# Substitutions in a minibinder against a TIGR03943 family protein

The target was a TIGR03943 family protein from Sporomusa malonica, possibly a single domain of it.

Target sequence: MTDINFTEVMFEVNSFPNDYVGKEIEITGFVLKDSTMTPTHFALAQYVIVCCSADASPYGLVCKYTTDYPADTWLTIRGTIQLEMQQNKNTTVVNVTTAESVPKPARPYIYPSM

Starting sequence of the 85-residue binder: GREIRVIEAKVKYRQSKDGSTRLASVAIEAEDDGEPRYLFFIASVDKNGRATVTEEIKRYRVLAVITVDKNDRARLTVRVFALNN

Computed backbone of the complex, before any changes:
């Protein structure tokens, strides 16, 4: 049920953030960064296959934490969902309280249909 | 475009607590000339519980009709077509 749980969580939190503000979440994924992110922010994501295996896309949540992890590190994090004002727009962020490195799963991708 | 076989399609409907956001998520497993294909999209559902959707995802066009009853249960009719270049 992990694939269903991750995809459903991403749908719920990204689509309905106001219903989840203040709620605790635990998610597992890999660290994804781009050049626009500050050192305290990173995305925690998994690849979701769209169409065929060559077209997997990353889906995830932005996390805020004081520890800076290398890109592609697999973590399980626990934190609280909050809105953070950026450029006059609220963005959904997980305010991380704990993070633990975990092994890369044997199947590091998710199919969207269950 | 030619119609491809839909093996399984699932729809889930969700309304925000204040009623301002009504969304359906659709996941499709299809087969294109023996190759499995996985399609996903999110659609806005109007206040009458309907969404009529045309989506182009990679090389495919999806035509979907979503209806949501008074108990927030969603039904889906879907057809998928391979696009020609």

The site on the target included a helical surface bearing F11, F16 and the acidic E8, E12 and D19, a loop containing C51, C52 and D55, and the tail from Y111 to M114. The binder met it mainly through its strands. All structures and outcomes described here were computed, and remain predictions unverified by measurement.

## Step 1: R37Y

The R37Y variant was set against the baseline, the best design so far, and its predicted binding was inferior. Binder R37, in strand 3, had only grazed target C51 and C52. The variant could not be placed reliably on the target, so its contacts offered no explanation. R37 was retained.

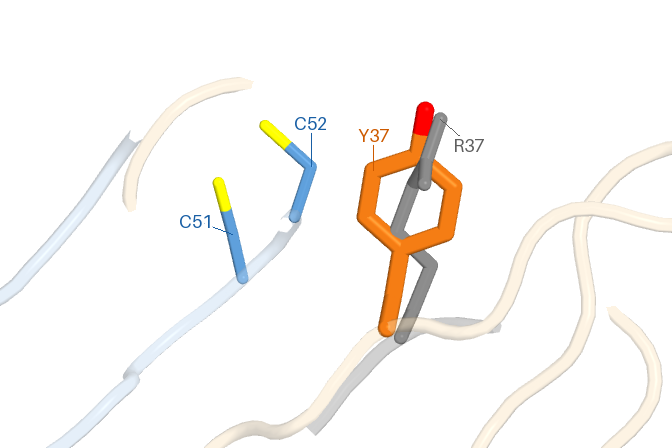
R37Y is shown with the old side chain in gray, the new one in orange, and target C51 and C52 in blue. These views use one predicted model apiece and draw its polar contacts as dashes; only those that persist from model to model count as bonds in the text.

## Step 2: Y38A+F40I

Relative to the baseline, Y38A+F40I made the predicted interaction weaker. In strand 3, binder Y38 had shared a backbone hydrogen bond with target C51 and rested against target Y111, while binder F40 met target P112. The variant's binding position was uncertain. Removing both rings plausibly cost nonpolar packing, but neither substitution could be blamed individually, and both were dropped.

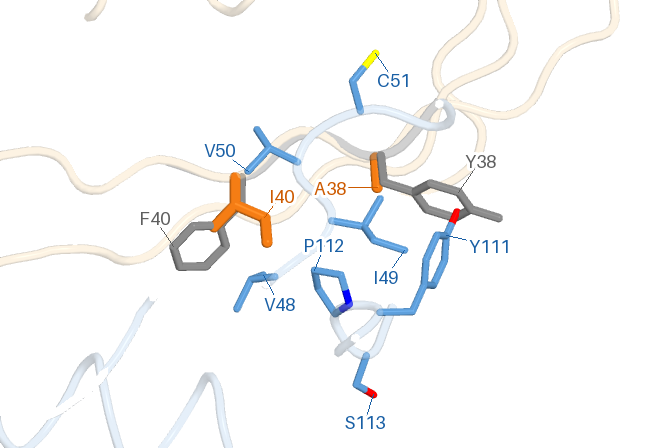
Y38A+F40I is shown near target C51, Y111 and P112.

## Step 3: L23K

When modeled, L23K appeared to enhance binding. Binder L23, in strand 2, had lain against target F11 and F16. Lysine kept those contacts and also reached target S15. Its flexible chain may have fitted beside the rings more easily than branched leucine, although the contacts did not establish the cause. L23K entered the baseline.

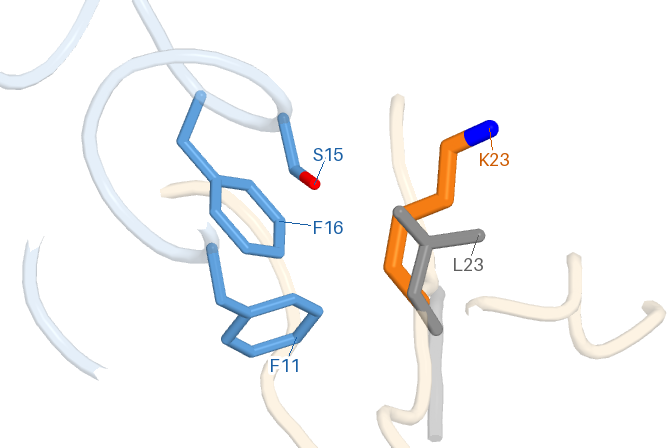
L23K is shown with target F11, S15 and F16.

## Step 4: R59E

Compared with the baseline, the R59E variant was indistinguishable in predicted binding. Binder loop residue R59 had brushed target C51, C52 and D55, and glutamate brushed only C51. Such marginal contact probably explained why reversing the charge mattered little. R59 stayed.

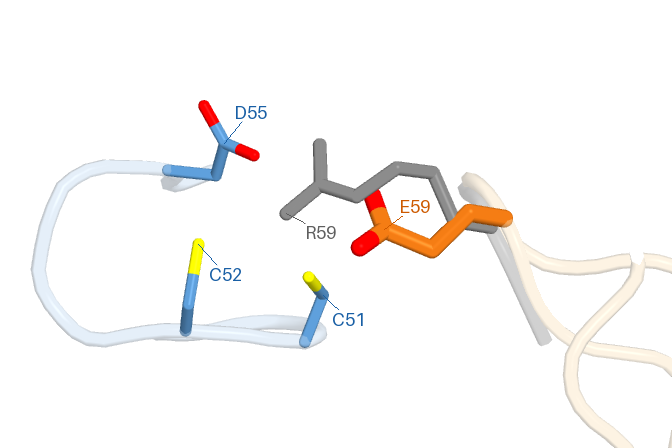
R59E is shown beside target C51, C52 and D55.

## Step 5: S25L

S25L made the computed interaction stronger than that of the baseline. Binder S25, in strand 2, had contacted target F11, whereas leucine spanned target F11 and M114. Binder F40 also gained contact with target V48. Replacing a small polar side chain with a larger nonpolar one likely filled space between the target's helix and tail. S25L was carried forward.

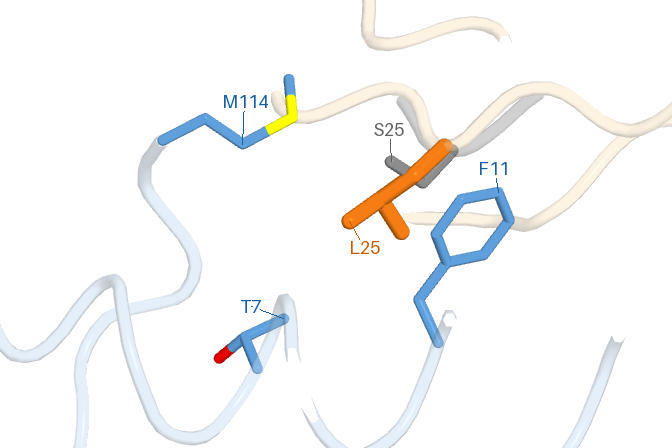
S25L is shown with target T7, F11 and M114.

## Step 6: L25I

The substitution modeled here was L25I, and it appeared to impair binding. Isoleucine still touched target F11 and M114, but binder K10 lost its contact with M114. Since the two side chains are equal in size, branching closer to the backbone may have disturbed the fit around the methionine. Leucine was kept.

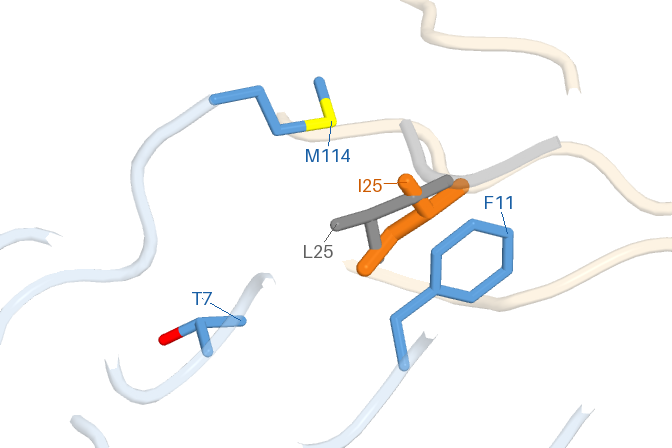
L25I is shown with target T7, F11 and M114.

## Step 7: P36I+Y38V

Set against the baseline, the P36I+Y38V variant had far inferior predicted binding. Binder position 36, in strand 3, remained at the fringe of the interface. At binder position 38, the backbone hydrogen bond moved from target C51 to V50, and contact with target Y111 disappeared while that with P112 persisted. Binder R37 and Y60 also lost their packing against target C52 and C51, respectively. The strand seemed to have shifted along the target loop, though either substitution could have been responsible. Both were discarded.

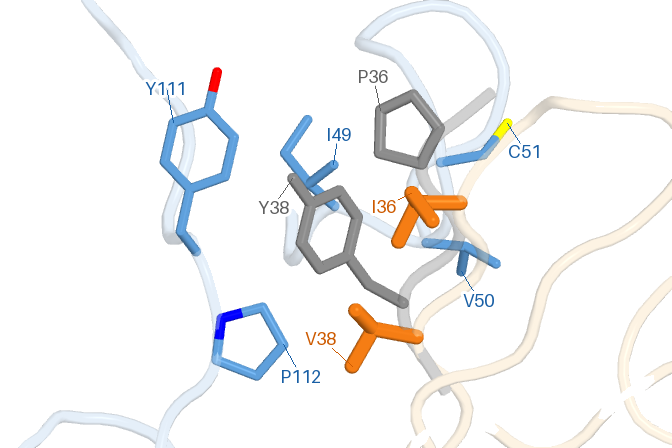
P36I+Y38V is shown near target V50, C51, Y111 and P112.

## Step 8: K17N+A27I

Relative to the baseline, K17N+A27I strengthened the predicted interaction. At binder loop position 17, asparagine preserved the packing and backbone hydrogen bond with target D19 while removing a positive charge near target K23. In strand 2, binder A27 had touched only target M114, whereas isoleucine reached P112, S113 and M114. Binder K12 also gained contact with M114. Fuller coverage of the tail or reduced repulsion could have helped, and this step did not separate them. Both substitutions joined the baseline.

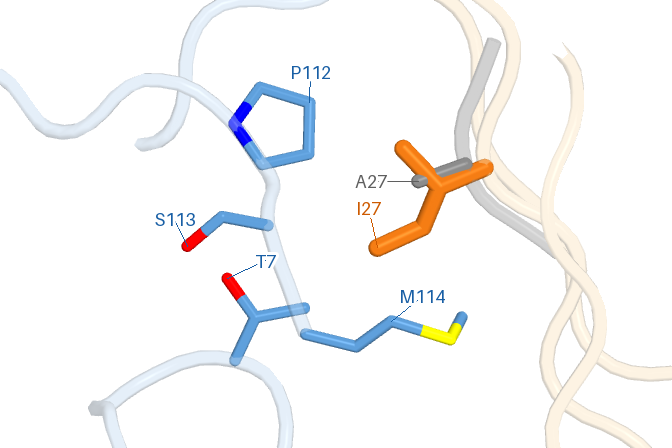
A27I is shown with target T7, P112, S113 and M114.

## Step 9: R37K

In the model, R37K appeared to leave binding unaffected. Binder R37 by now lay against target C51 and C52, and lysine did the same. A long, flexible, positively charged side chain seemed adequate in either form. The baseline kept arginine.

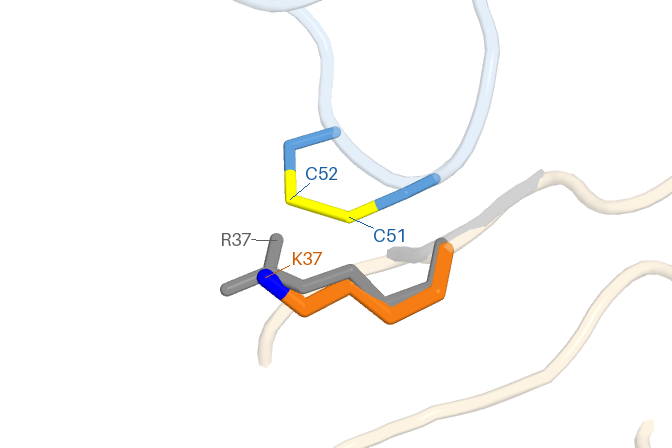
R37K is shown beside target C51 and C52.

## Step 10: K23A

The K23A variant was compared with the baseline, and its predicted binding was about the same. Alanine at binder position 23 still touched target F11 and F16 but no longer reached S15. Neither that contact nor the charge therefore seemed necessary in this background, and the gain in step 3 may have come mainly from removing leucine. The binder retained K23.

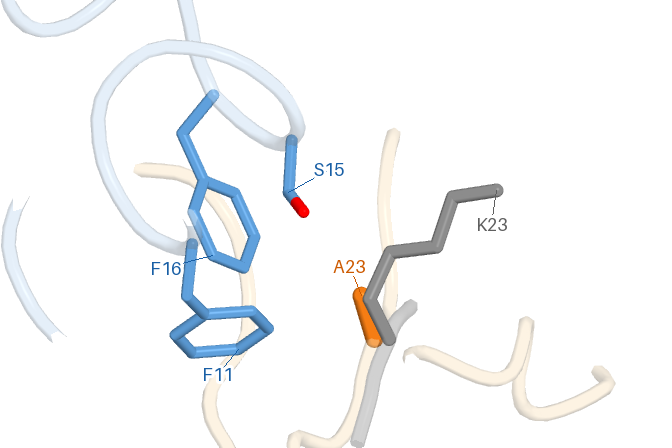
K23A is shown with target F11, S15 and F16.

## Step 11: S16K

Relative to the baseline, S16K made the computed interaction far weaker. Lysine in this binder loop contacted target F16, as serine had. However, neighboring binder N17 lost both its hydrogen bond and its packing with target D19, and binder K23 lost target S15. New contacts from binder R14 to target F11 and binder Y38 to target I49 did not compensate. The longer side chain probably displaced the loop, and S16 was retained.

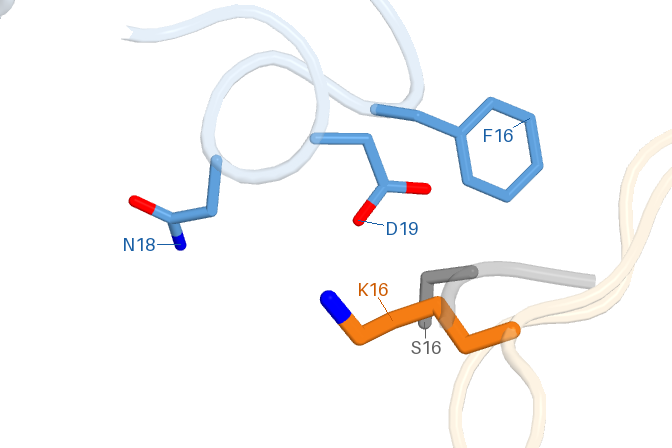
S16K is shown near target F16, N18 and D19.

## Step 12: N17R

When N17R was modeled, binding appeared essentially unchanged. Arginine maintained the packing and backbone hydrogen bond with target D19, and binder K12 gained packing against target E8. A positive charge returned near target K23 without evident cost, suggesting that charge relief had contributed little in step 8. N17 remained in the baseline.

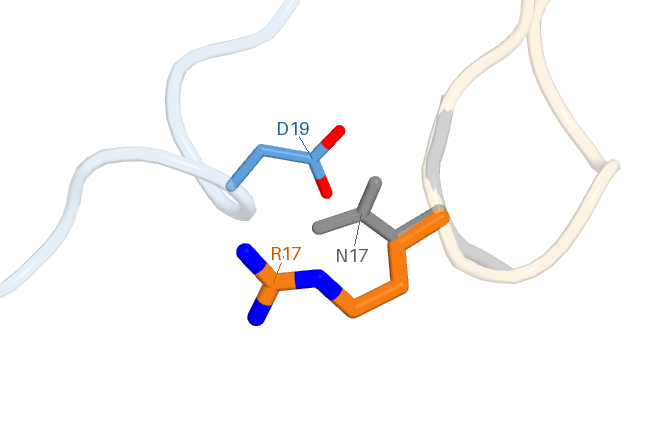
N17R is shown beside target D19.

## Step 13: F40W

Against the baseline, the F40W variant showed indistinguishable predicted binding. Binder F40 had nestled against target V48, Y59 and P112. Tryptophan kept these partners, reached target T7 and formed a hydrogen bond to the backbone of target I49. The contacts did not explain why these additions brought no benefit. F40W was not adopted.

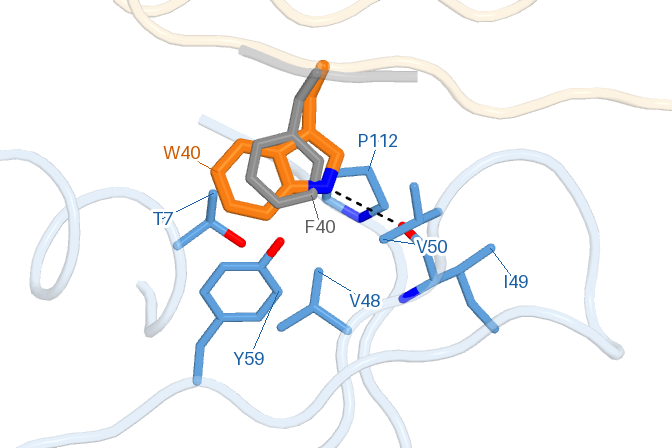
F40W is shown among target T7, V48, I49, Y59 and P112.

## Step 14: Y38F

Y38F made the predicted interaction neither stronger nor weaker than the baseline's. Phenylalanine preserved the backbone hydrogen bond with target C51 and the packing against target Y111 and P112. The hydroxyl thus seemed dispensable as long as the ring remained. The binder kept Y38.

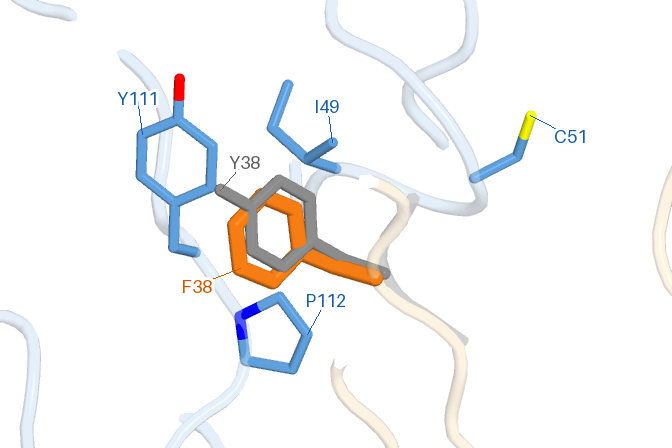
Y38F is shown with target I49, C51, Y111 and P112.

## Step 15: Q15K+F40W

Modeled together, Q15K+F40W appeared to leave binding unaffected. Binder position 15, in strand 1, only skimmed target F16 with either side chain. Binder W40 again added contact with target T7, this time without the hydrogen bond, and binder Y38 gained contact with target I49. As in step 13, the larger ring seemed merely tolerated. Neither substitution was kept.

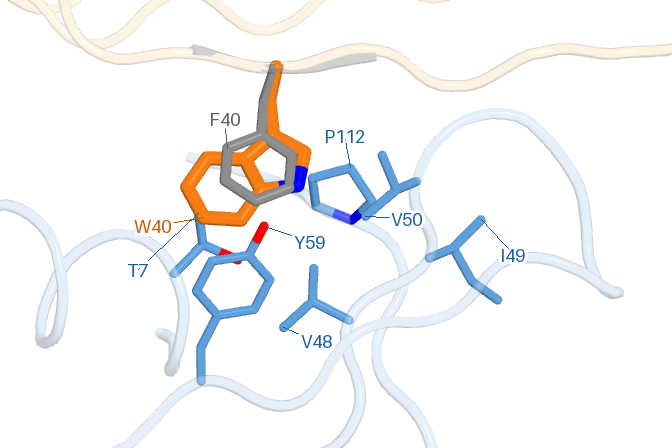
F40W is shown with target T7, V48, I49, Y59 and P112.

## Step 16: I42V

The I42V variant was set against the baseline, and its computed binding was comparable. Valine in binder strand 3 touched target F11 just as isoleucine had, so the extra carbon apparently contributed little. The baseline was unchanged.

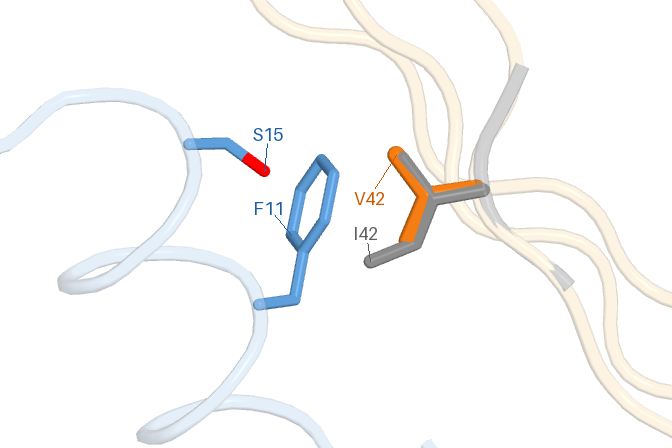
I42V is shown near target F11 and S15.

## The resulting design: K17N+L23K+S25L+A27I

The best design overall carried K17N+L23K+S25L+A27I. It was predicted to bind far better than the starting design, and its interface was modeled with confidence.

Final sequence: GREIRVIEAKVKYRQSNDGSTRKALVIIEAEDDGEPRYLFFIASVDKNGRATVTEEIKRYRVLAVITVDKNDRARLTVRVFALNN

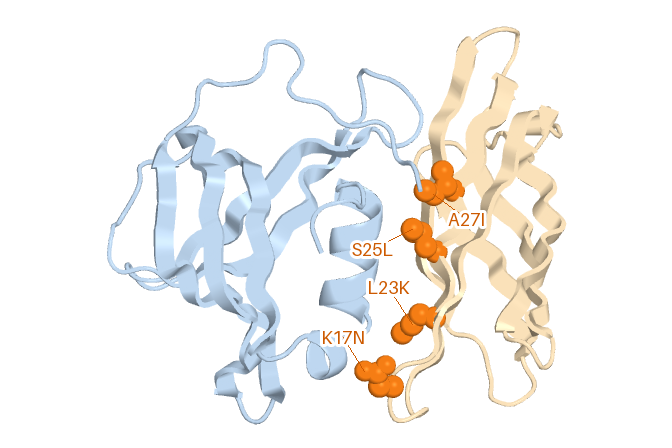
The whole final complex is shown with the target in pale blue, the binder in pale orange and the side chains of K17N+L23K+S25L+A27I as orange spheres.

## What the predictions favored

The predictions favored nonpolar coverage of target F11 and the P112–M114 tail by binder strand 2. Leucine at position 25 did better than serine or isoleucine. Isoleucine at 27 extended that coverage, although it was introduced only together with K17N. At 23, lysine did better than leucine, and alanine later matched lysine.

In binder strand 3, the favored designs had tyrosine or phenylalanine at 38, with its backbone bonded to target C51, and phenylalanine or tryptophan at 40. Arginine or lysine suited 37, and isoleucine or valine suited 42. Binder K12 and R14, which were never varied, supplied salt bridges to the target's acidic helical surface. Nearby, small serine was preferred to lysine at binder position 16, while 17 held its backbone hydrogen bond to target D19 with each side chain tried.

The binder changes predicted to be worth avoiding were lysine at 16, isoleucine in place of leucine at 25, tyrosine at 37, and both paired substitutions that removed the ring at 38. The largest predicted losses accompanied disruption of the backbone hydrogen bonds with target D19 or C51, so the predictions favored preserving both while filling the nonpolar space around target F11 and M114.